# A nanobody against an ASCH domain-containing protein

The target was an ASCH domain-containing protein from the Terrabacteria group.

Target sequence: MIISERTAQFGWEDDDGRGMRIIRMIMDGSKTATCSPMFSYTEDELAEIYANKDQIVTVIDKDERPWCNIRMLDVFETPFGDPDPRLVSGEGAGEDAEKFRQDHRLEWKDWFEEQGYALTEQMMLVAEVFELVEVAE

Starting nanobody, numbered sequentially along the chain: QVQLAESGGGLVQPGGSLRLSCSASGGSSIMGAMGWYRQAPGKQRELVASIINWLQVTTNYADSVKGRFTISRDNVEKRVYLEMNNLKPEDTAVYYCNAFRRRAEYWGQGTQVTVSS

Predicted structure:
């Protein structure tokens, strides 16, 4: 597998293996999109993410170990209350936007509650939609 | 890969001031969603202040520090600051820098602040 200079990292210290679980879902084809609250990006990260459109990106773990290559098909903004169908299905919720919202309310619950921020339907997400190209091996 | 580092803690008399600083390594910027927490011995960790860098800068403060503490960021130095004024013995704690970046939460190792005569 050719390692791209463009990377997408999943995993961090003390994540209970969540990063590696996400990487496995990308490699088995069950995950074809990812998102985060737009406010959680730095200005430089946002520019970099948009520059990945139509590019090959290497998925790496918390130790920067490469696992697979993806093609970034699109990068876009979508509101949490009315999420783009490609994001909903790519995150494993099929056509069920309410399941998508409930899953992410649970995923981000502790951070939002600790900071005193509301996870509102108007909150903007940055979405990345991709396809698996090649698994390392 | 992102690592947070705090500095600026120390010993100060009641009524004094300190400025804490937080920086990040392994990334190009620290200007996402960031905050300061503190933990006193035998107590739960609590939010002190937070700052979100989006279309406009948004700040939030715990009631116990409003009017005394100010969170800010410096895009040139790539740091987040906590300016603490009129310090009280109750402010004695380990202060932690925190960041929410993309899909992950990051913590620093902490810096001790002691307010004592």
């Amino acid at each position: 597998m050719i390692i791209s200079e463009r990377t997408a990292q999943f995993g961090w210290e003390d994540d209970d293996g969540r990063g590696m679980r996400i990487i496995r879902m990308i490699m088995d084809g069950s995950k074809t999109a990812t998102c985060s609250p737009m406010f959680s990006y730095t200005e430089d990260e946002l520019a970099e993410i948009y520059a990945n459109k139509d590019q090959i990106v290497t998925v790496i773990d918390k130790d920067e170990r490469p696992w697979c290559n993806i093609r970034m098909l699109d990068v876009f903004e979508t509101p949490f209350g009315d999420p783009d169908p490609r994001l909903v299905s790519g995150e494993g919720a099929g056509e069920d936007a309410e399941k998508f919202r409930q899953d992410h309310r649970l995923e981000w619950k502790d951070w939002f509650e600790e900071q005193g921020y509301a996870l509102t339907e108007q909150m903007m997400l940055v979405a990345e939609v991709f396809e698996l190209v090649e698994v390392a091996e | 890969q992102v690592q947070l580092a705090e500095s600026g803690g120390g010993l100060v008399q009641p009524g004094g001031s300190l400025r804490l600083s937080c920086s990040a390594s392994g990334g190009s910027s620290i200007m996402g969603a960031m905050g300061w927490y503190r933990q006193a011995p035998g107590k739960q960790r609590e939010l002190v202040a937070s700052i979100i860098n989006w279309l406009q800068v948004t700040t939030n403060y715990a009631d116990s520090v409003k009017g005394r503490f100010t969170i800010s960021r410096d895009n040139v130095e790539k740091r987040v600051y906590l300016e603490m004024n009129n310090l009280k013995p109750e402010d004695t704690a380990v202060y932690y820098c925190n960041a929410f970046r993309r899909r992950a939460e990051y913590w620093g190792q902490g810096t001790q602040v002691t307010v004592s005569s």

All structures here were predicted, and every change in binding came from a computer model's assessment of those interfaces, not from measurement.

## The CDR1 and CDR3 loops

The first design replaced nanobody Ser28 with Gly in CDR1 and Arg103 with Gly in CDR3, and predicted binding improved. The starting nanobody had not settled into any reliable position on the target, whereas this one did. Gly28 made no consistent contact, and Gly103 lay lightly against target Ser36, Glu107 and Trp108. Removing the long arginine may have let CDR3 approach the surface, although the paired replacements could not be judged separately. Both were carried forward in what became the best design so far.

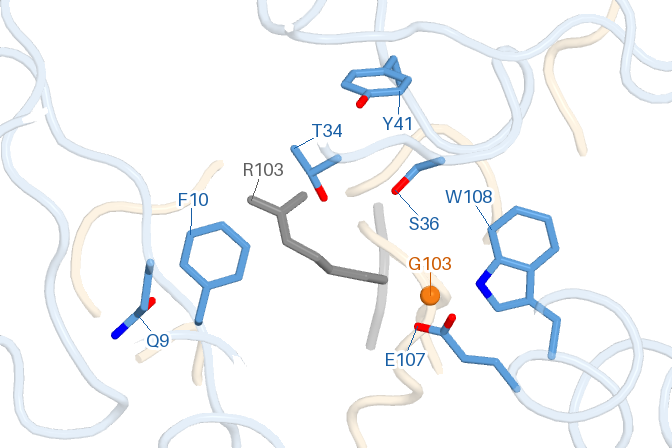
Nanobody Arg103 to Gly near target Ser36, Glu107 and Trp108, with the old side chain in gray, the new one in orange and target residues in blue. Only one of the repeated predictions is pictured each time, with dashes for its possible hydrogen bonds; only those that persist from model to model count as bonds in the text.

Next came Ile30 to Asp in CDR1 with Phe100 to Leu in CDR3, a pair strongly disfavored by the calculation. Ile30 had only grazed target Thr42 and Glu45, but Phe100 had nestled among target Pro37, Phe39, Trp108, Trp111 and Phe112. With the replacements, no dependable binding position emerged. Leucine is hydrophobic but lacks the broad, flat ring that suits such aromatic surroundings, while Asp30 could have brought negative charge near Glu45. Either might have been responsible, and neither was kept.

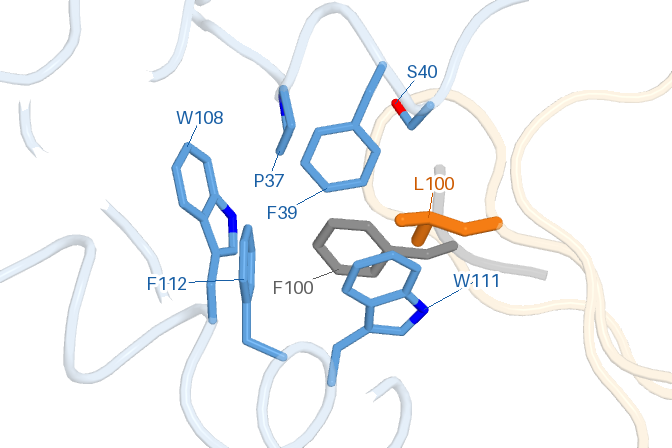
Nanobody Phe100 to Leu among target Pro37, Phe39, Trp108, Trp111 and Phe112.

Changing the CDR1 neighbors Gly32 to Ala and Ala33 to Val greatly improved predicted binding. Gly32 had skimmed the target stretch from Phe39 to Thr42, as well as Glu45, whereas Ala32 rested firmly on Thr42. Val33 preserved alanine's contact with target Phe39 and also reached Trp111. Elsewhere, nanobody Asn60 gained a hydrogen bond to the backbone of target Gln115 and a contact with Tyr117. Nanobody Phe100 picked up target Ser40, while nanobody Gln1 lost target Glu13. The slightly larger nonpolar side chains probably filled spare room at the interface. This became the best design so far, with the credit belonging to the pair.

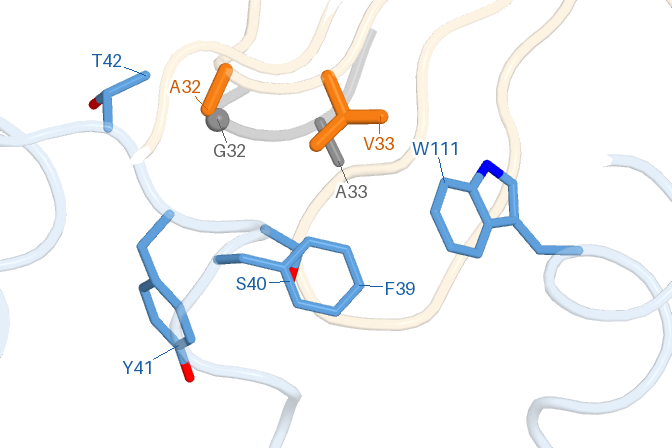
Nanobody Gly32 to Ala and Ala33 to Val beside target Phe39, Thr42 and Trp111.

The fourth design took nanobody Ala32 to Gly and Gly103 to Arg, and predicted binding fell sharply. Ala32 had leaned on target Thr42, and Gly103 had sat close to target Ser36, Pro37, Ser40 and Trp108, but now the complex could not be modelled reliably. Gly32 had been compatible with a defined complex in the first design, so crowding by the arginine was the likelier cause, though it was not tested alone. Ala32 and Gly103 stayed.

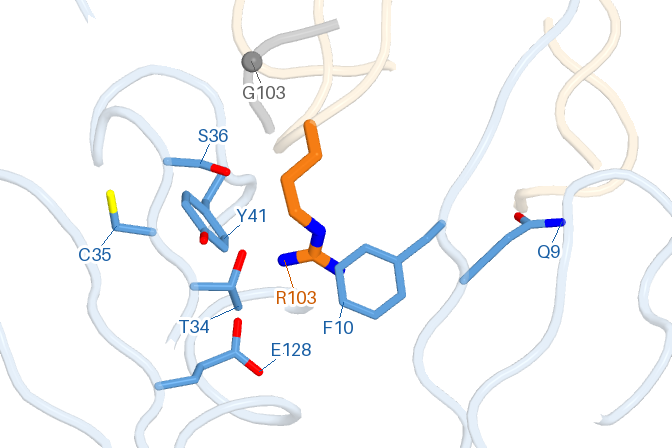
Nanobody Gly103 to Arg, laid onto the earlier design's pose, near target Gln9, Ser36, Tyr41 and Glu128.

## Around the target's aromatic residues

Shortening CDR3 Glu105 to Asp, with no other replacement, greatly reduced predicted binding. Glutamate had lain against target Trp111 despite the nearby negative charge of target Glu114. Aspartate only brushed Trp111 and Trp12, and nanobody Asn60 lost its contact with target Tyr117. Because the two acids carry the same charge, the result suggested that reach mattered: glutamate's extra methylene group can give a tryptophan ring something to rest against. Glu105 was retained.

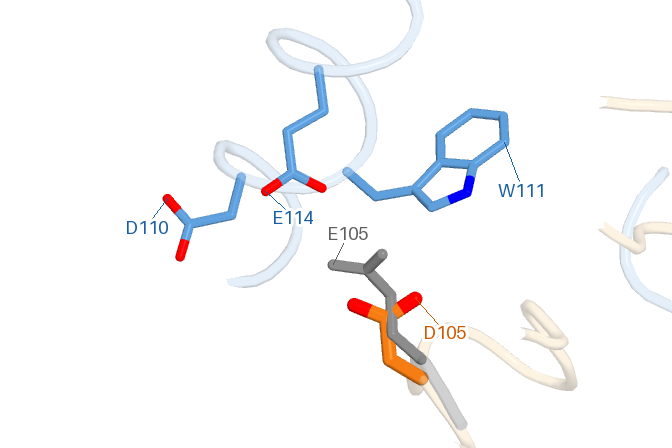
Nanobody Glu105 to Asp near target Asp110, Trp111 and Glu114.

The calculation also strongly disfavored Ile30 to Val in CDR1 combined with Trp54 to Val in CDR2. Position 30 remained peripheral, with faint contact to target Thr42 before and to Thr42 and Glu45 afterward. Trp54, however, had covered both target Met38 and Phe39, and valine reached only Phe39. Losing the large indole ring over this hydrophobic patch was the more plausible explanation, though the pairing left it unproven. Neither replacement was adopted.

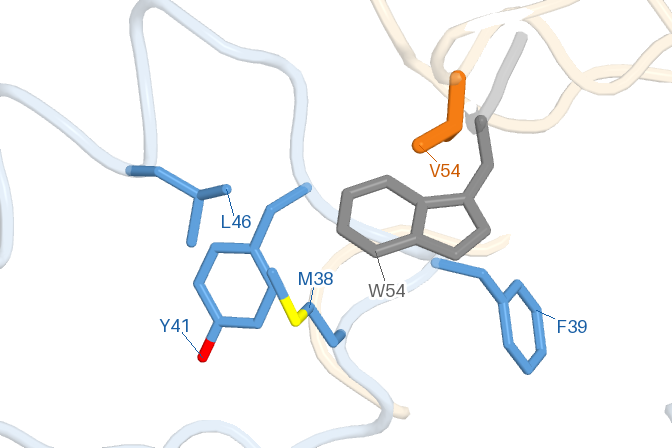
Nanobody Trp54 to Val beside target Met38 and Phe39.

With Gly103 to Ile and Tyr106 to Arg, both in CDR3, predicted binding was much reduced, and the nanobody no longer had a well-defined placement. Isoleucine put a branched side chain where glycine had lain close to target Pro37 and Trp108. Arginine removed the aromatic ring that had rested on target Trp12. Crowding, lost ring contact or both could have accounted for the result, and the best design so far was unchanged.

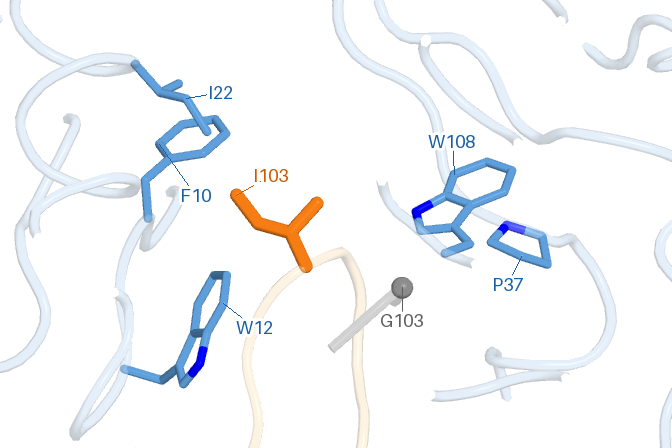
Nanobody Gly103 to Ile near target Trp12, Pro37 and Trp108.

On its own, CDR1 Val33 to Tyr was heavily disfavored. Valine had fitted against target Phe39 and Trp111, while tyrosine yielded no trustworthy complex. Aromatic neighbors do not guarantee room for another ring. Alanine and valine had both been accommodated here, so tyrosine was probably too large, and Val33 was kept.

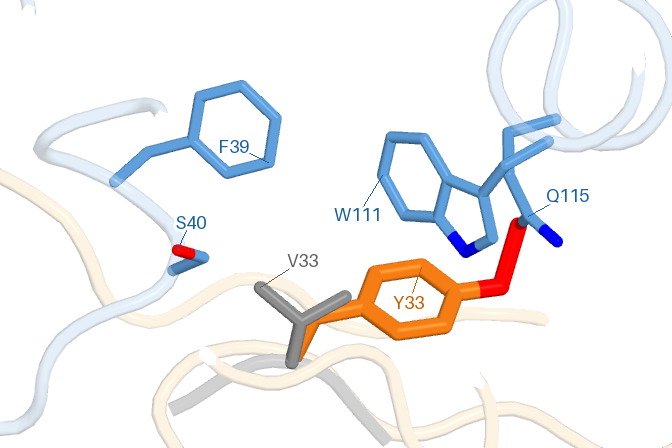
Nanobody Val33 to Tyr beside target Phe39 and Trp111.

## The center of CDR3 and its surroundings

Replacing CDR2 Ile52 with Lys and CDR3 Arg102 with Trp caused a large drop in predicted binding. Ile52 had made a nonpolar contact with target Trp111. Arg102 had hydrogen-bonded through its backbone to target Ser36 and Ser40, lain against Tyr41 and Ile49, and formed a salt bridge with Glu128. The new design had no convincing docked arrangement. Tryptophan could not supply the positive charge, and lysine introduced one at a hydrophobic contact, so both were plausible causes. Both were dropped.

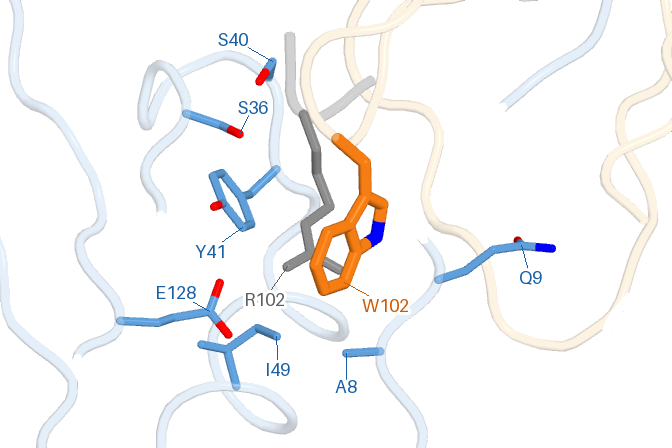
Nanobody Arg102 to Trp, laid onto the earlier design's pose, near target Ser36, Ser40, Tyr41, Ile49 and Glu128.

The tenth design changed only nanobody Gly103 to Asn, and the calculation strongly disfavored it. Glycine's close approach to target Ser36, Pro37, Ser40 and Trp108 gave way to an uncertain placement of the nanobody. This time position 103 was isolated, and even a modest polar side chain was poorly tolerated. The site probably had very little room, or needed a backbone shape that glycine adopts most easily. Gly103 remained.

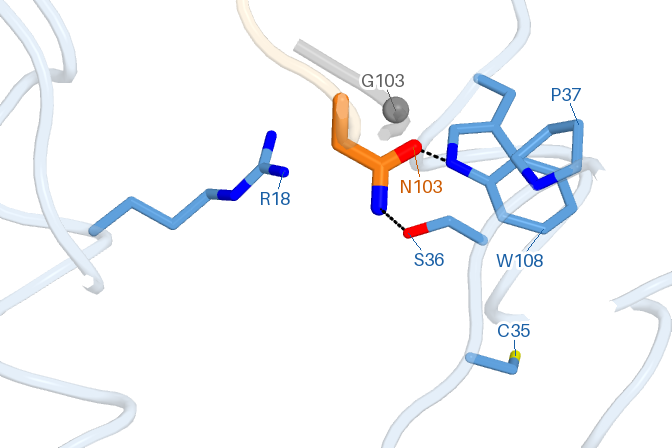
Nanobody Gly103 to Asn near target Ser36, Pro37 and Trp108.

Predicted binding was also far weaker for CDR1 Met31 to Leu together with CDR3 Gly103 to Ser. Like methionine, Leu31 made only glancing contact with target Thr42, and it grazed Glu45 too. Ser103 looked attractive locally, hydrogen-bonding to target Ser36 and Trp108 and pressing against the latter. However, nanobody Arg102 lost its backbone-to-backbone hydrogen bond with target Ser40, and nanobody Asn60 lost target Tyr117. Even serine may have nudged the loop out of place, though Leu31 could have contributed. The new hydrogen bonds did not make a better design overall, and the pair was set aside.

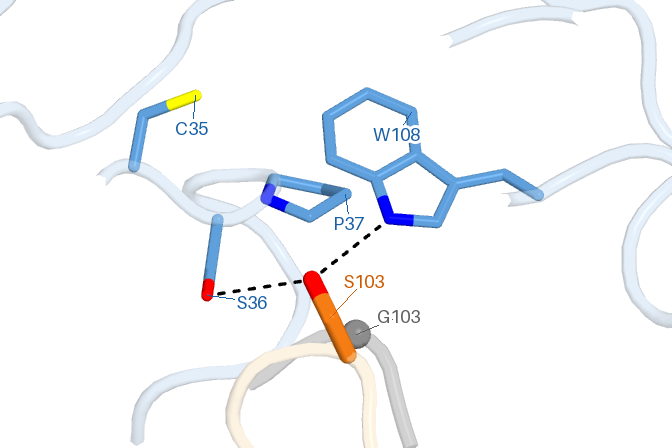
Nanobody Gly103 to Ser near target Ser36, Pro37 and Trp108.

One position along, nanobody Ala104 to Pro reduced predicted binding by a wide margin. Alanine had sat against target Trp12, but with proline the model found no reliable complex. Proline restricts the backbone and removes its amide hydrogen, which may have been incompatible with this closely fitted part of CDR3. Ala104 was kept.

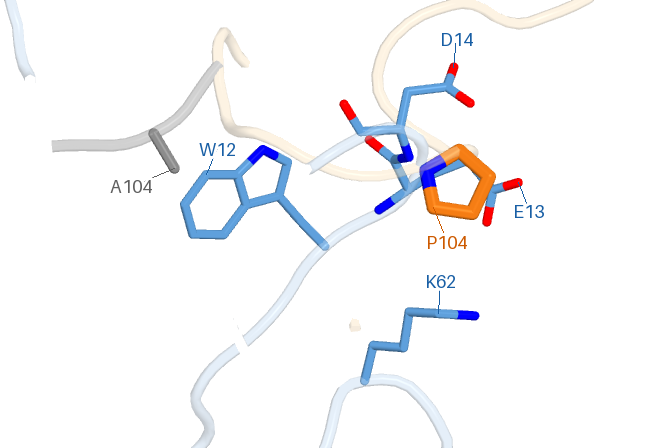
Nanobody Ala104 to Pro, laid onto the earlier design's pose, near target Trp12, Glu13 and Asp14.

A design with CDR2 Trp54 to Arg and CDR3 Arg102 to Tyr was strongly disfavored, and its position on the target was unresolved. Arg54 put a charged group where tryptophan had covered target Met38 and Phe39. Tyr102 gave up the charge that had paired with target Glu128. Each replacement disturbed an established contact, so their effects could not be separated, and neither went forward.

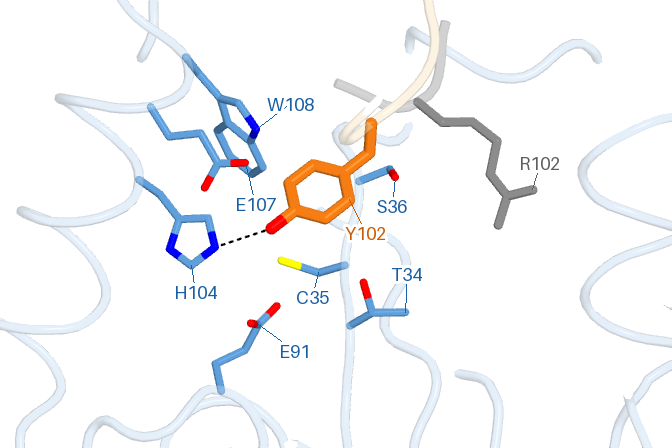
Nanobody Arg102 to Tyr near target Ser36, Glu107 and Trp108.

Nanobody Arg102 to His, made alone, lowered predicted binding substantially. Histidine kept the backbone hydrogen bond to target Ser36 and touched Ser36 and Tyr41, but it lost the hydrogen bonds to Ser40, the contact with Ile49 and the salt bridge to Glu128. Nanobody Ala32 gained a contact with target Tyr41, while nanobody Arg101 lost its packing against target Glu45. Histidine is shorter and mostly neutral, so this site appeared to need arginine's length and charge, consistent with the tryptophan and tyrosine designs. Arg102 stayed.

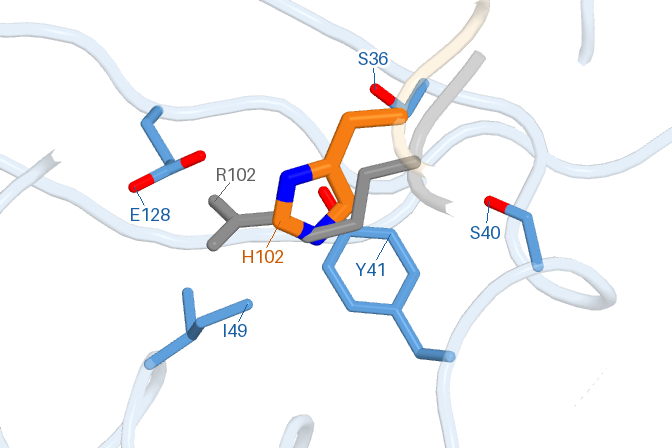
Nanobody Arg102 to His near target Ser36, Ser40, Tyr41, Ile49 and Glu128.

## The CDR1 edge

Replacing nanobody Met31 with Pro improved predicted binding. Both residues touched target Thr42 only lightly, so their direct contacts did not explain the gain. Nearby, however, nanobody Ser29 formed a new hydrogen bond with target Asp44. Proline may have held CDR1 in a shape that presented this serine to the target, and it was carried forward.

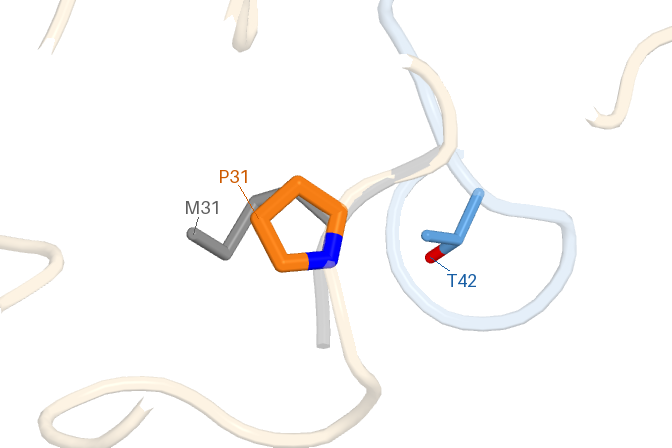
Nanobody Met31 to Pro beside target Thr42.

## What this target wants from a binder

The Pro31 design was the best overall. It differed from the start by Gly28, Pro31, Ala32, Val33 and Gly103, and had a confidently modelled interface with far better predicted binding.

Final nanobody: QVQLAESGGGLVQPGGSLRLSCSASGGGSIPAVMGWYRQAPGKQRELVASIINWLQVTTNYADSVKGRFTISRDNVEKRVYLEMNNLKPEDTAVYYCNAFRRGAEYWGQGTQVTVSS

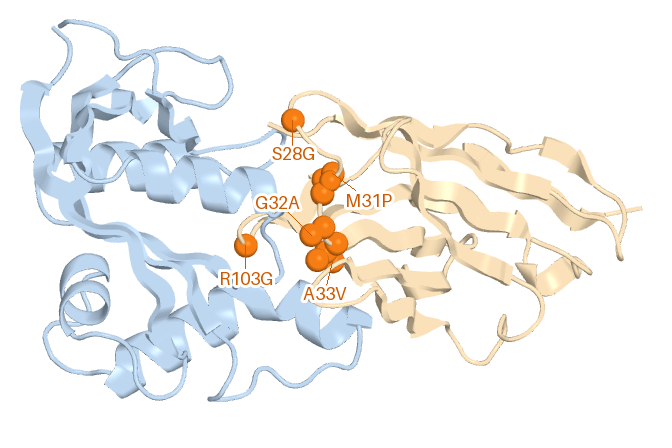
The whole final complex, with the target in pale blue, the nanobody in pale orange and the side chains that differ from the start as orange spheres.

The predictions favored well-sized hydrophobic groups over the target's aromatic surface. Nanobody Phe100 sat among target Pro37, Phe39, Trp108 and Trp111, flanked by the compact Val33 and by Ile52, while nanobody Trp54 covered target Met38 and Phe39. Nanobody Ala104 and Tyr106 met target Trp12. The support for Phe100, Ile52, Trp54 and Tyr106 came from contacts and paired replacements, so their individual importance was less certain.

Single replacements gave clearer preferences in CDR3: the long, positive Arg102 to reach target Glu128, glycine at 103, and glutamate over aspartate at 105 to lie against target Trp111. In the final model, the Gly103 backbone hydrogen-bonded to target Ser40 and Trp108, and nanobody Arg101 formed a salt bridge with target Glu45. Framework residues Tyr37, Leu47, Ser50 and Asn60, never varied, met the target around Glu114, Gln115 and Tyr117.

In CDR1, the calculation favored proline at 31 and the small nonpolar pair at 32 and 33. It weighed against a bulky ring at 33, ring-shaped substitutes for Arg102, proline at 104, and every design that put a side chain back at 103.